# Mutating a minibinder against 7,8-dihydroneopterin aldolase

The starting design is a 68-residue minibinder that lays its second and third helices against 7,8-dihydroneopterin aldolase from Opitutae. All structures and binding changes here are computed, with none measured in a laboratory.

Target sequence: MKKTRIKLKDLAFFARHGLTEEEAKLGQRFKIDVIVELNDQAAYETDDADNTVNYVEIYALVQSIFETKRFNLIEACANAIASSLLEDFPAIESATVTVKKPSVPVNCICDYFAAEVTICR

Starting design: MSPEEKLNKLLEFARKNGFITSEQVEIFKSLYDTYATYRYPLLAEERYRVVKRYVVDNFMGDGYKNFQ

Predicted structure:
């Protein structure tokens, strides 16, 4: 059985997610990765857009949740996005969402701190 | 120049050039002080570097290049 993955990497947002008062008041930059697995072969066999998931719509859902809601825990944010992807897109078999803080305000030199959630249908 | 003086100059530059608001300046100053009260407190120079990175990375970006 063939599997198709759609990947959106390093989607950039500014938001006030985080547990600290300063994060909630100031905000910071975030990067989000989304990987969805589809279990429908028809779209890539027929070249028919009606048989696949539109990644522009995936981005719009991510943007809507990330920019209109506020979360204390980035794993809760990742869970909300992954859950909504499965609810809104029946063709998605699984969704993996990684929420990254590349500029976390701690005395640390690193690429990012992150939480990642995978939800399977 | 002391870490406090360096921070104040940076924050005033950022405010004057529209990268942050006056309210945000005060929040950054409060954050600088708060790092000294934690269970594992930061030294003054460390506090400056962390707060500077926060301001630059999240609010100024390339606009920091014009800060002298």
């Amino acid at each position: 059985m063939k599997k198709t993955r759609i990947k959106l990497k390093d989607l950039a947002f500014f938001a006030r997610h985080g547990l600290t008062e300063e994060e909630a008041k100031l905000g910071q930059r975030f990067k989000i990765d989304v990987i969805v697995e589809l279990n429908d072969q028809a779209a890539y066999e027929t070249d028919d857009a009606d048989n696949t998931v539109n990644y522009v719509e995936i981005y719009a859902l991510v943007q809507s949740i990330f920019e209109t809601k506020r979360f204390n825990l980035i794993e809760a944010c990742a869970n909300a996005i992954a859950s909504s992807l499965l609810e809104d897109f029946p063709a998605i078999e699984s969704a993996t969402v990684t929420v990254k803080k590349p500029s976390v305000p701690v005395n640390c030199i690193c690429d990012y701190f992150a939480a990642e959630v995978t939800i399977c249908r | 120049m002391s870490p406090e003086e360096k921070l104040n100059k940076l924050l005033e530059f950022a405010r004057k050039n529209g990268f942050i608001t006056s309210e945000q300046v005060e929040i950054f100053k409060s954050l600088y002080d708060t790092y000294a009260t934690y269970r594992y407190p930061l030294l003054a120079e460390e506090r400056y570097r962390v707060v500077k990175r926060y301001v630059v990375d999240n609010f100024m970006g390339d606009g920091y290049k014009n800060f002298q």

The binder's helix 2 meets a target helix carrying Glu22, Lys25 and Leu26. Helix 3 also reaches Leu26, along with the target's strand at Gln28 and Arg29 and its loop from Ser103 to Asn107. Each step alters the working design, the best so far, and is judged against it.

## Step 1: Q24E

The binder's Gln24, in helix 2, rests against the target's Leu26. What is Q24E likely to do to binding?

Result: Likely nothing, so the working design stays. Glutamate keeps the contact, perhaps because it resembles glutamine in shape.

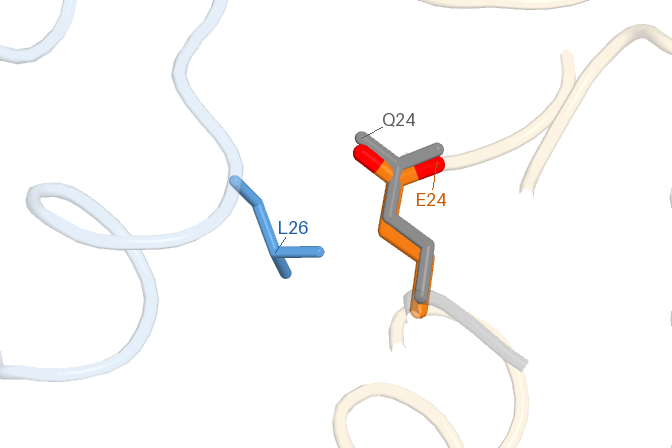
Q24E beside Leu26, with the old side chain gray, the new one orange and the target residue blue. Each close-up shows one of several predicted models, with close polar atoms joined by dashes; only those that persist from model to model count as bonds in the text.

## Step 2: V50L

In helix 3, Val50 touches the target's Pro105, Val106 and Asn107. Does V50L raise predicted binding?

Result: It does, and it is kept. Leu50 contacts just Pro105 and Val106, nonpolar residues that may suit its longer side chain. Elsewhere, binder Ile27 and Ser30 gain contacts with target Glu22, while Tyr35, Leu42 and Tyr54 lose contacts with the target loop.

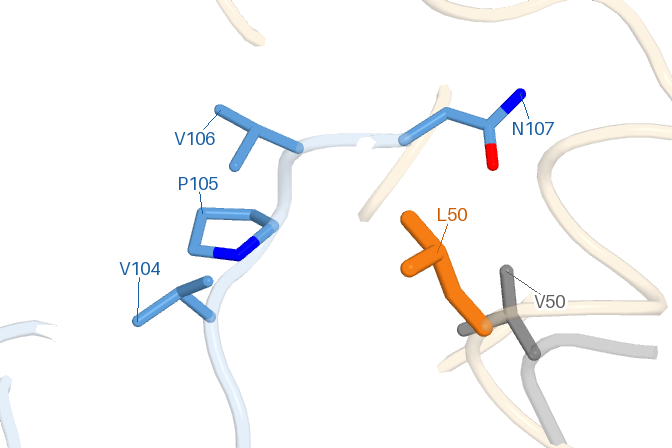
V50L with target residues Val104 to Asn107.

## Step 3: D57Y

Asp57, in helix 3, hydrogen-bonds through its backbone to the target's Arg29. Is D57Y a predicted gain, loss or neutral for binding?

Result: A large gain, carried forward. Tyr57 keeps the bond and lies against target Arg29 and Pro102, probably covering surface that aspartate cannot. Binder Glu46 and Arg53 gain hydrogen bonds to the target's Asn107 and Val104 backbone, respectively.

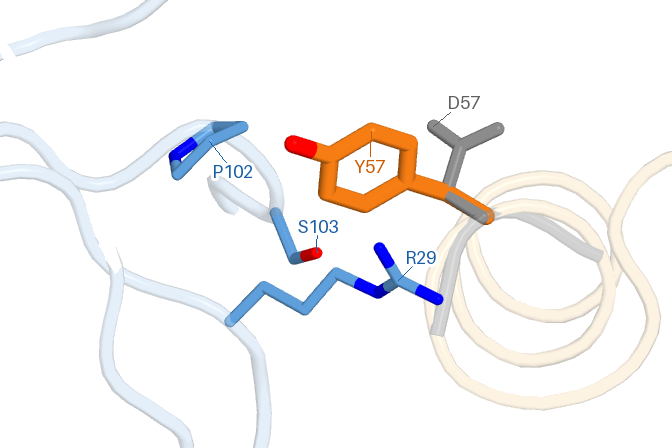
D57Y with the target's Arg29, Pro102 and Ser103.

## Step 4: T34H

Thr34, in helix 2, hydrogen-bonds to the target's Glu22. What is T34H likely to do to binding?

Result: Likely diminish it greatly, so threonine stays. His34 touches target Thr20 instead, and binder Tyr57 loses its backbone bond. The ring may be too bulky to replace a hydroxyl beside the glutamate.

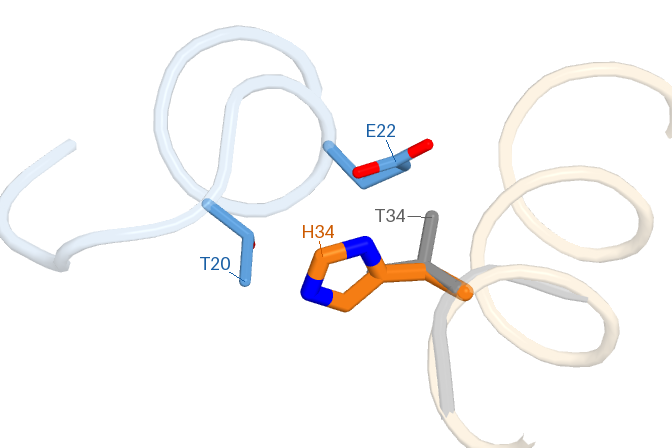
T34H with the target's Thr20 and Glu22.

## Step 5: E46R

Glu46, in helix 3, touches and hydrogen-bonds to the target's Asn107. Does E46R raise modelled binding?

Result: It doesn't; it lowers it sharply and is dropped. Arg46 keeps both interactions, but binder Arg53 loses bonds to the target's Val106 and Cys108, as Tyr57 does to Arg29. The reversed charge may disturb Arg53, two turns along the helix.

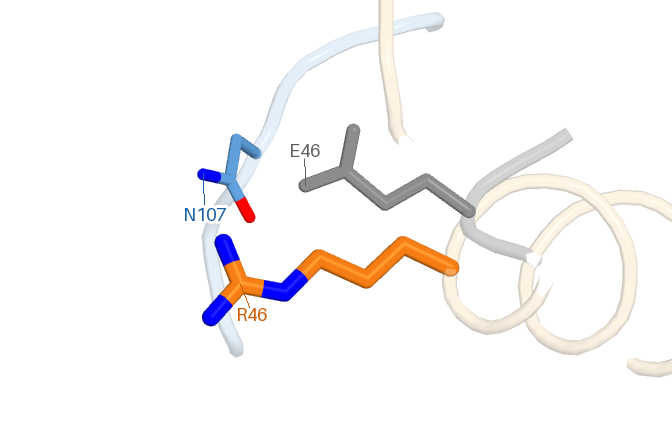
E46R with the target's Asn107.

## Step 6: Y35S

Tyr35, in helix 2, leans on the target's Pro105. Would you label Y35S a gain, loss or neutral?

Result: A large predicted loss, so tyrosine stays. Ser35 makes no lasting contact, and binder Ser30 and Tyr38 let go of target Glu22 and Pro105, respectively. Aromatic rings pair well with proline, and serine is probably too small to substitute.

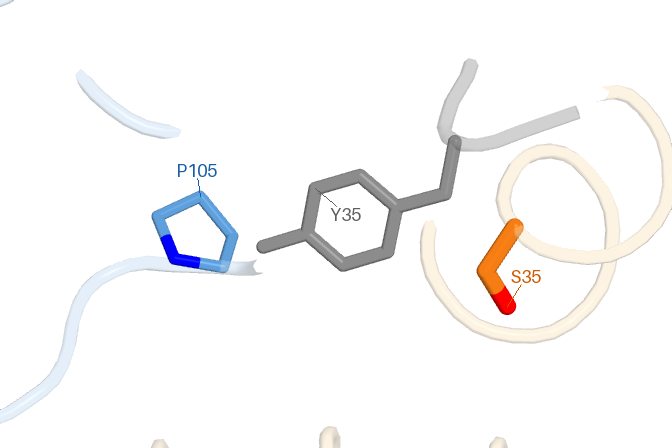
Y35S with the target's Pro105.

## Step 7: R49E and Y54N

In helix 3, Arg49 grazes the target's Asn107, while Tyr54 nestles against Leu26, Gln28 and Ser103 and hydrogen-bonds to the Gly27 backbone. What are R49E and Y54N together likely to do to binding?

Result: Likely weaken it severely, and neither is kept. Glu49 has no stable contact, Asn54 only brushes Ser103, and binder Arg53 loses its bond to target Val104. The missing ring is a plausible cause, but this pair cannot separate the two effects.

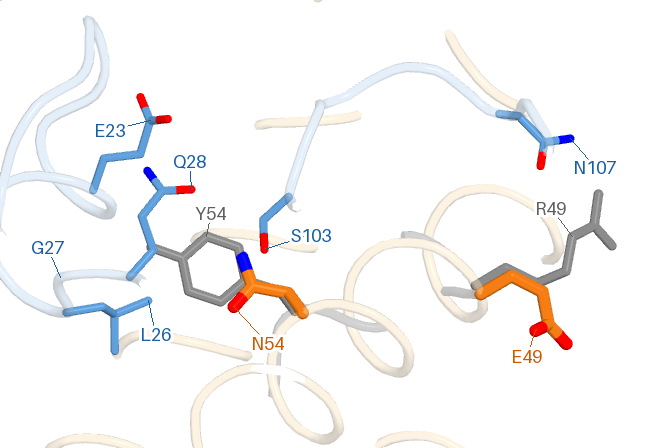
R49E and Y54N with target residues including Leu26, Gln28, Ser103 and Asn107.

## Step 8: Y54P

The binder's Tyr54 bridges the target's Leu26, Gln28 and Ser103. Does Y54P raise predicted binding?

Result: It doesn't; it lowers it greatly and is discarded. The variant cannot be placed reliably on the target. Proline removes the aromatic ring and may also distort helix 3.

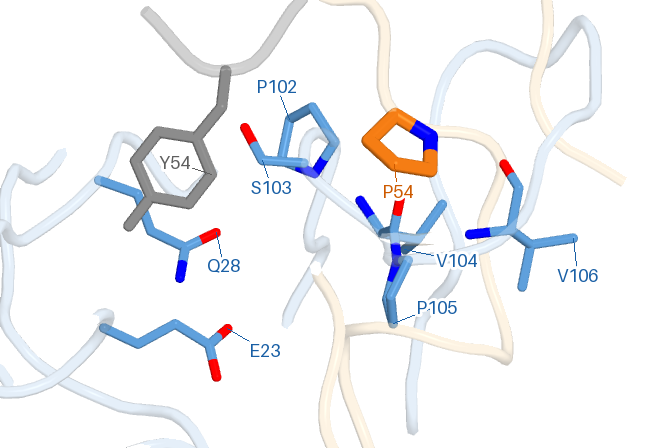
Y54P laid onto the earlier design's pose, near target residues including Gln28, Ser103 and Pro105.

## Step 9: Y54T

Y54T puts a short, branched side chain where the binder's tyrosine meets that same patch. Is it a gain, loss or neutral?

Result: A large loss in computed binding, so it is dropped. Thr54 scarcely reaches target Ser103, and binder Tyr38 leaves target Pro105. A hydroxyl apparently cannot replace the ring's reach.

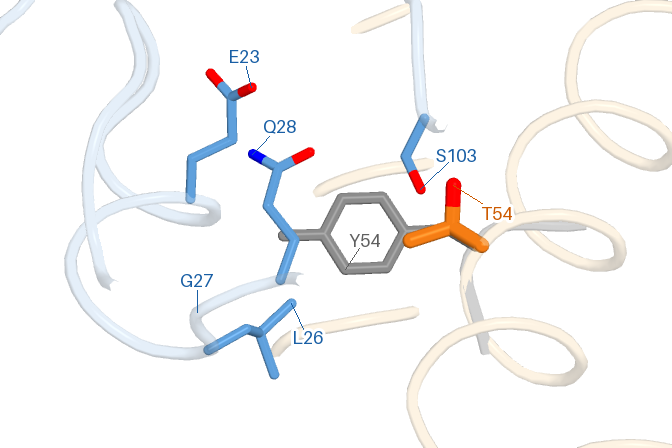
Y54T with target residues including Leu26, Gln28 and Ser103.

## Step 10: L31S

Leu31, in helix 2, presses against the target's Glu22. What is L31S likely to do to binding?

Result: Likely diminish it greatly, so leucine stays. No dependable bound arrangement emerges, leaving no contacts to explain the loss. Leucine may cover the glutamate's nonpolar stem or support the binder's fold.

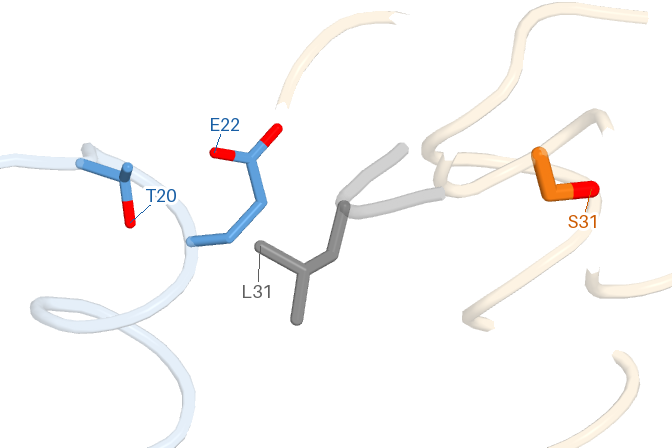
L31S laid onto the earlier design's pose, near the target's Thr20 and Glu22.

## Step 11: L31R and L50F

The binder's Leu31 meets target Glu22, and its Leu50 meets Pro105 and Val106. Do L31R and L50F together raise predicted binding?

Result: They don't; they lower it sharply and are dropped. The binder's placement becomes uncertain. Although arginine could in principle pair with glutamate, either larger side chain might crowd the interface.

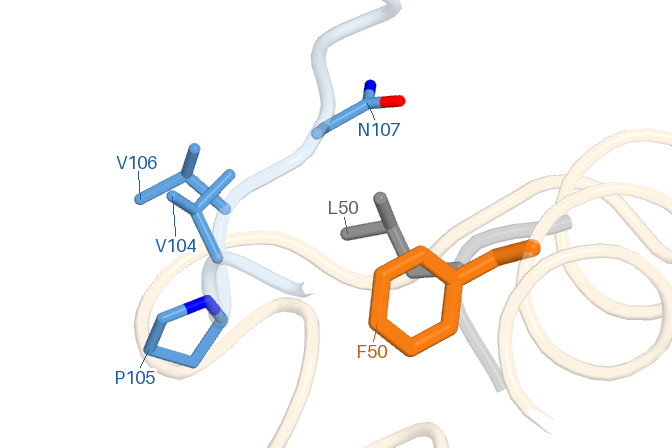
L50F with target residues Val104 to Asn107.

## Step 12: Y54F and V55A

In helix 3, Tyr54 contacts the target's Leu26, Gln28 and Ser103 and bonds to Gly27, while Val55 has no regular target partner. Are Y54F and V55A together a gain, loss or neutral?

Result: A predicted gain, and both join the working design. Phe54 keeps the packing without the Gly27 bond, which therefore seems dispensable, and Ala55 has no lasting target contact. The contacts don't explain the gain, and neither mutation can be credited alone.

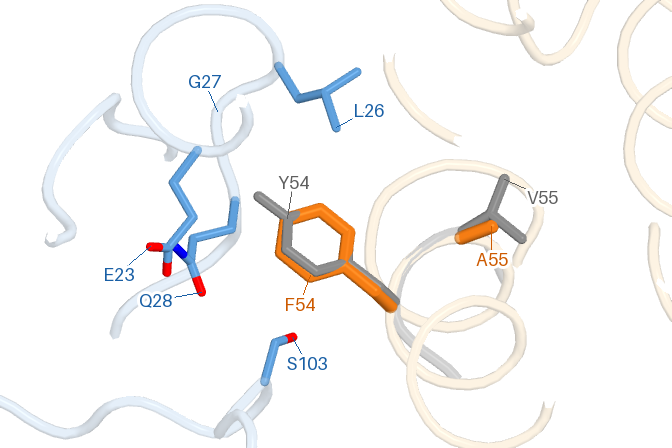
Y54F and V55A with target residues including Leu26, Gly27, Gln28 and Ser103.

## Step 13: I27T and Y57D

Ile27, in helix 2, touches the target's Glu22, Lys25 and Leu26, while binder Tyr57 covers Arg29 and Pro102. What are I27T and Y57D likely to do to binding?

Result: Likely reduce it steeply, and neither is kept. Thr27 retains its partners, but Asp57 only skims Arg29. Step 3 makes the lost tyrosine a suspect, though I27T may contribute.

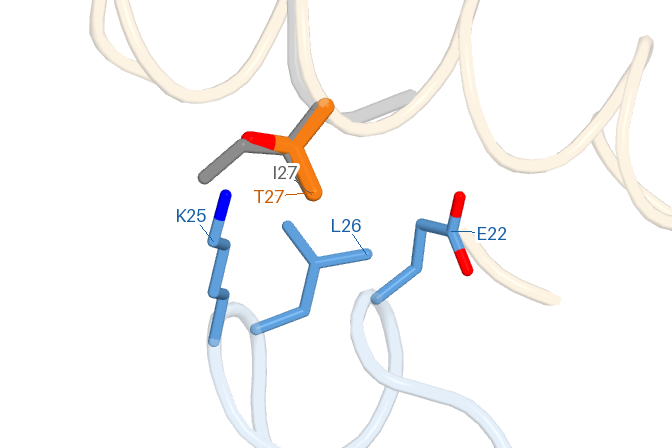
I27T with the target's Glu22, Lys25 and Leu26.

## Step 14: F54S

The binder's Phe54 sits against the target's Leu26, Gln28 and Ser103. Does F54S raise modelled binding?

Result: It doesn't; it lowers it greatly, so phenylalanine stays. Ser54 has only faint contact with Ser103 and, like asparagine and threonine, seems too small and polar for this site.

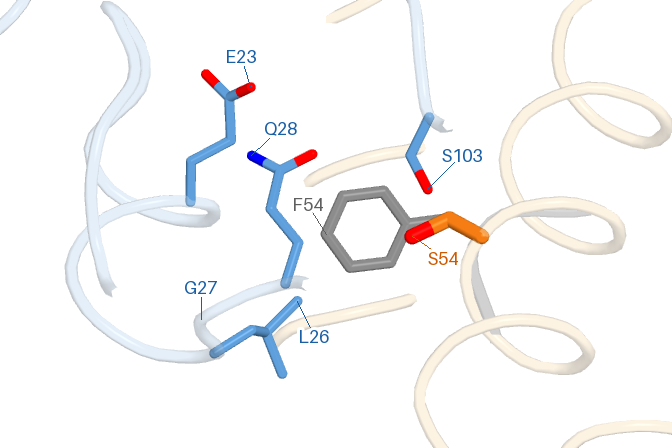
F54S with target residues including Leu26, Gln28 and Ser103.

## Step 15: F59V

Phe59, in helix 3, contacts the target's Phe14 and Leu26. Would you label F59V a gain, loss or neutral?

Result: A predicted loss, so it is dropped. Val59 holds neither contact. Though hydrophobic, it is probably too short to reach this nonpolar patch.

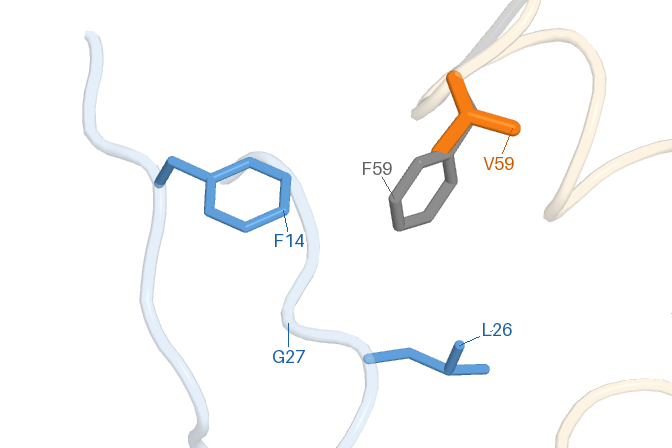
F59V with the target's Phe14, Leu26 and Gly27.

## Step 16: L31V and L50E

The binder's Leu31 rests on target Glu22, and its Leu50 on Pro105 and Val106. What are L31V and L50E likely to do to binding?

Result: Likely diminish it greatly, so both leucines stay. No trustworthy placement emerges. Valine has less reach and suits helices less well, while glutamate would bring charge to a nonpolar patch, so either could be responsible.

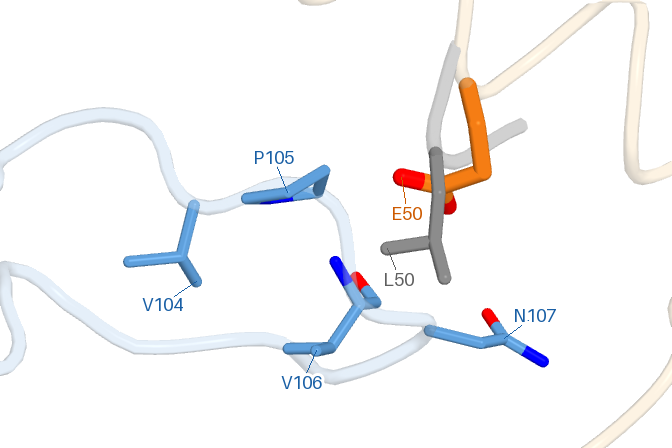
L50E with target residues Val104 to Asn107.

## Step 17: F54L

The binder's Phe54 spans the target's Leu26, Gln28 and Ser103. Does F54L raise predicted binding?

Result: It doesn't; it lowers it and is not kept. Leu54 only brushes Leu26, Gly27 and Ser103, although binder Tyr40 gains a hydrogen bond to the target's Pro105 backbone. The loss is milder than with serine, suggesting that nonpolar bulk helps but a flat ring fits better.

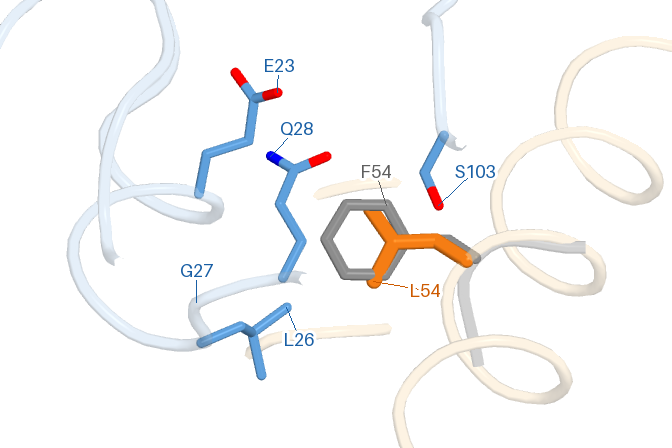
F54L with target residues including Leu26, Gly27 and Ser103.

## The design with V50L, Y54F, V55A and D57Y

The best design comes from step 12 and is predicted to bind far better than the start, with a confidently modelled interface.

Final design: MSPEEKLNKLLEFARKNGFITSEQVEIFKSLYDTYATYRYPLLAEERYRLVKRFAVYNFMGDGYKNFQ

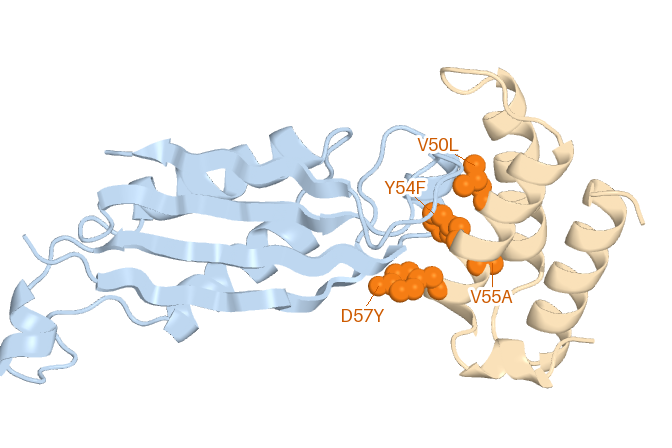
The final complex, with the target pale blue, the binder pale orange and side chains that differ from the start as orange spheres.

## What this target wants from a binder

The predictions favor aromatic side chains along helix 3: Phe54 against the target's Leu26, Gln28 and Ser103, Tyr57 against Arg29 and Pro102, and Phe59 against Phe14 and Leu26. They also favor leucine at binder position 50 beside target Pro105 and Val106, with binder Glu46 and Arg53 hydrogen-bonding to that loop.

On helix 2, they favor Leu31 and the small hydrogen-bonding Thr34 beside the target's Glu22, and Tyr35's ring on its Pro105.

They argue against shrinking the aromatic residues, and against proline at binder position 54, serine at 31, histidine at 34 and arginine at 46.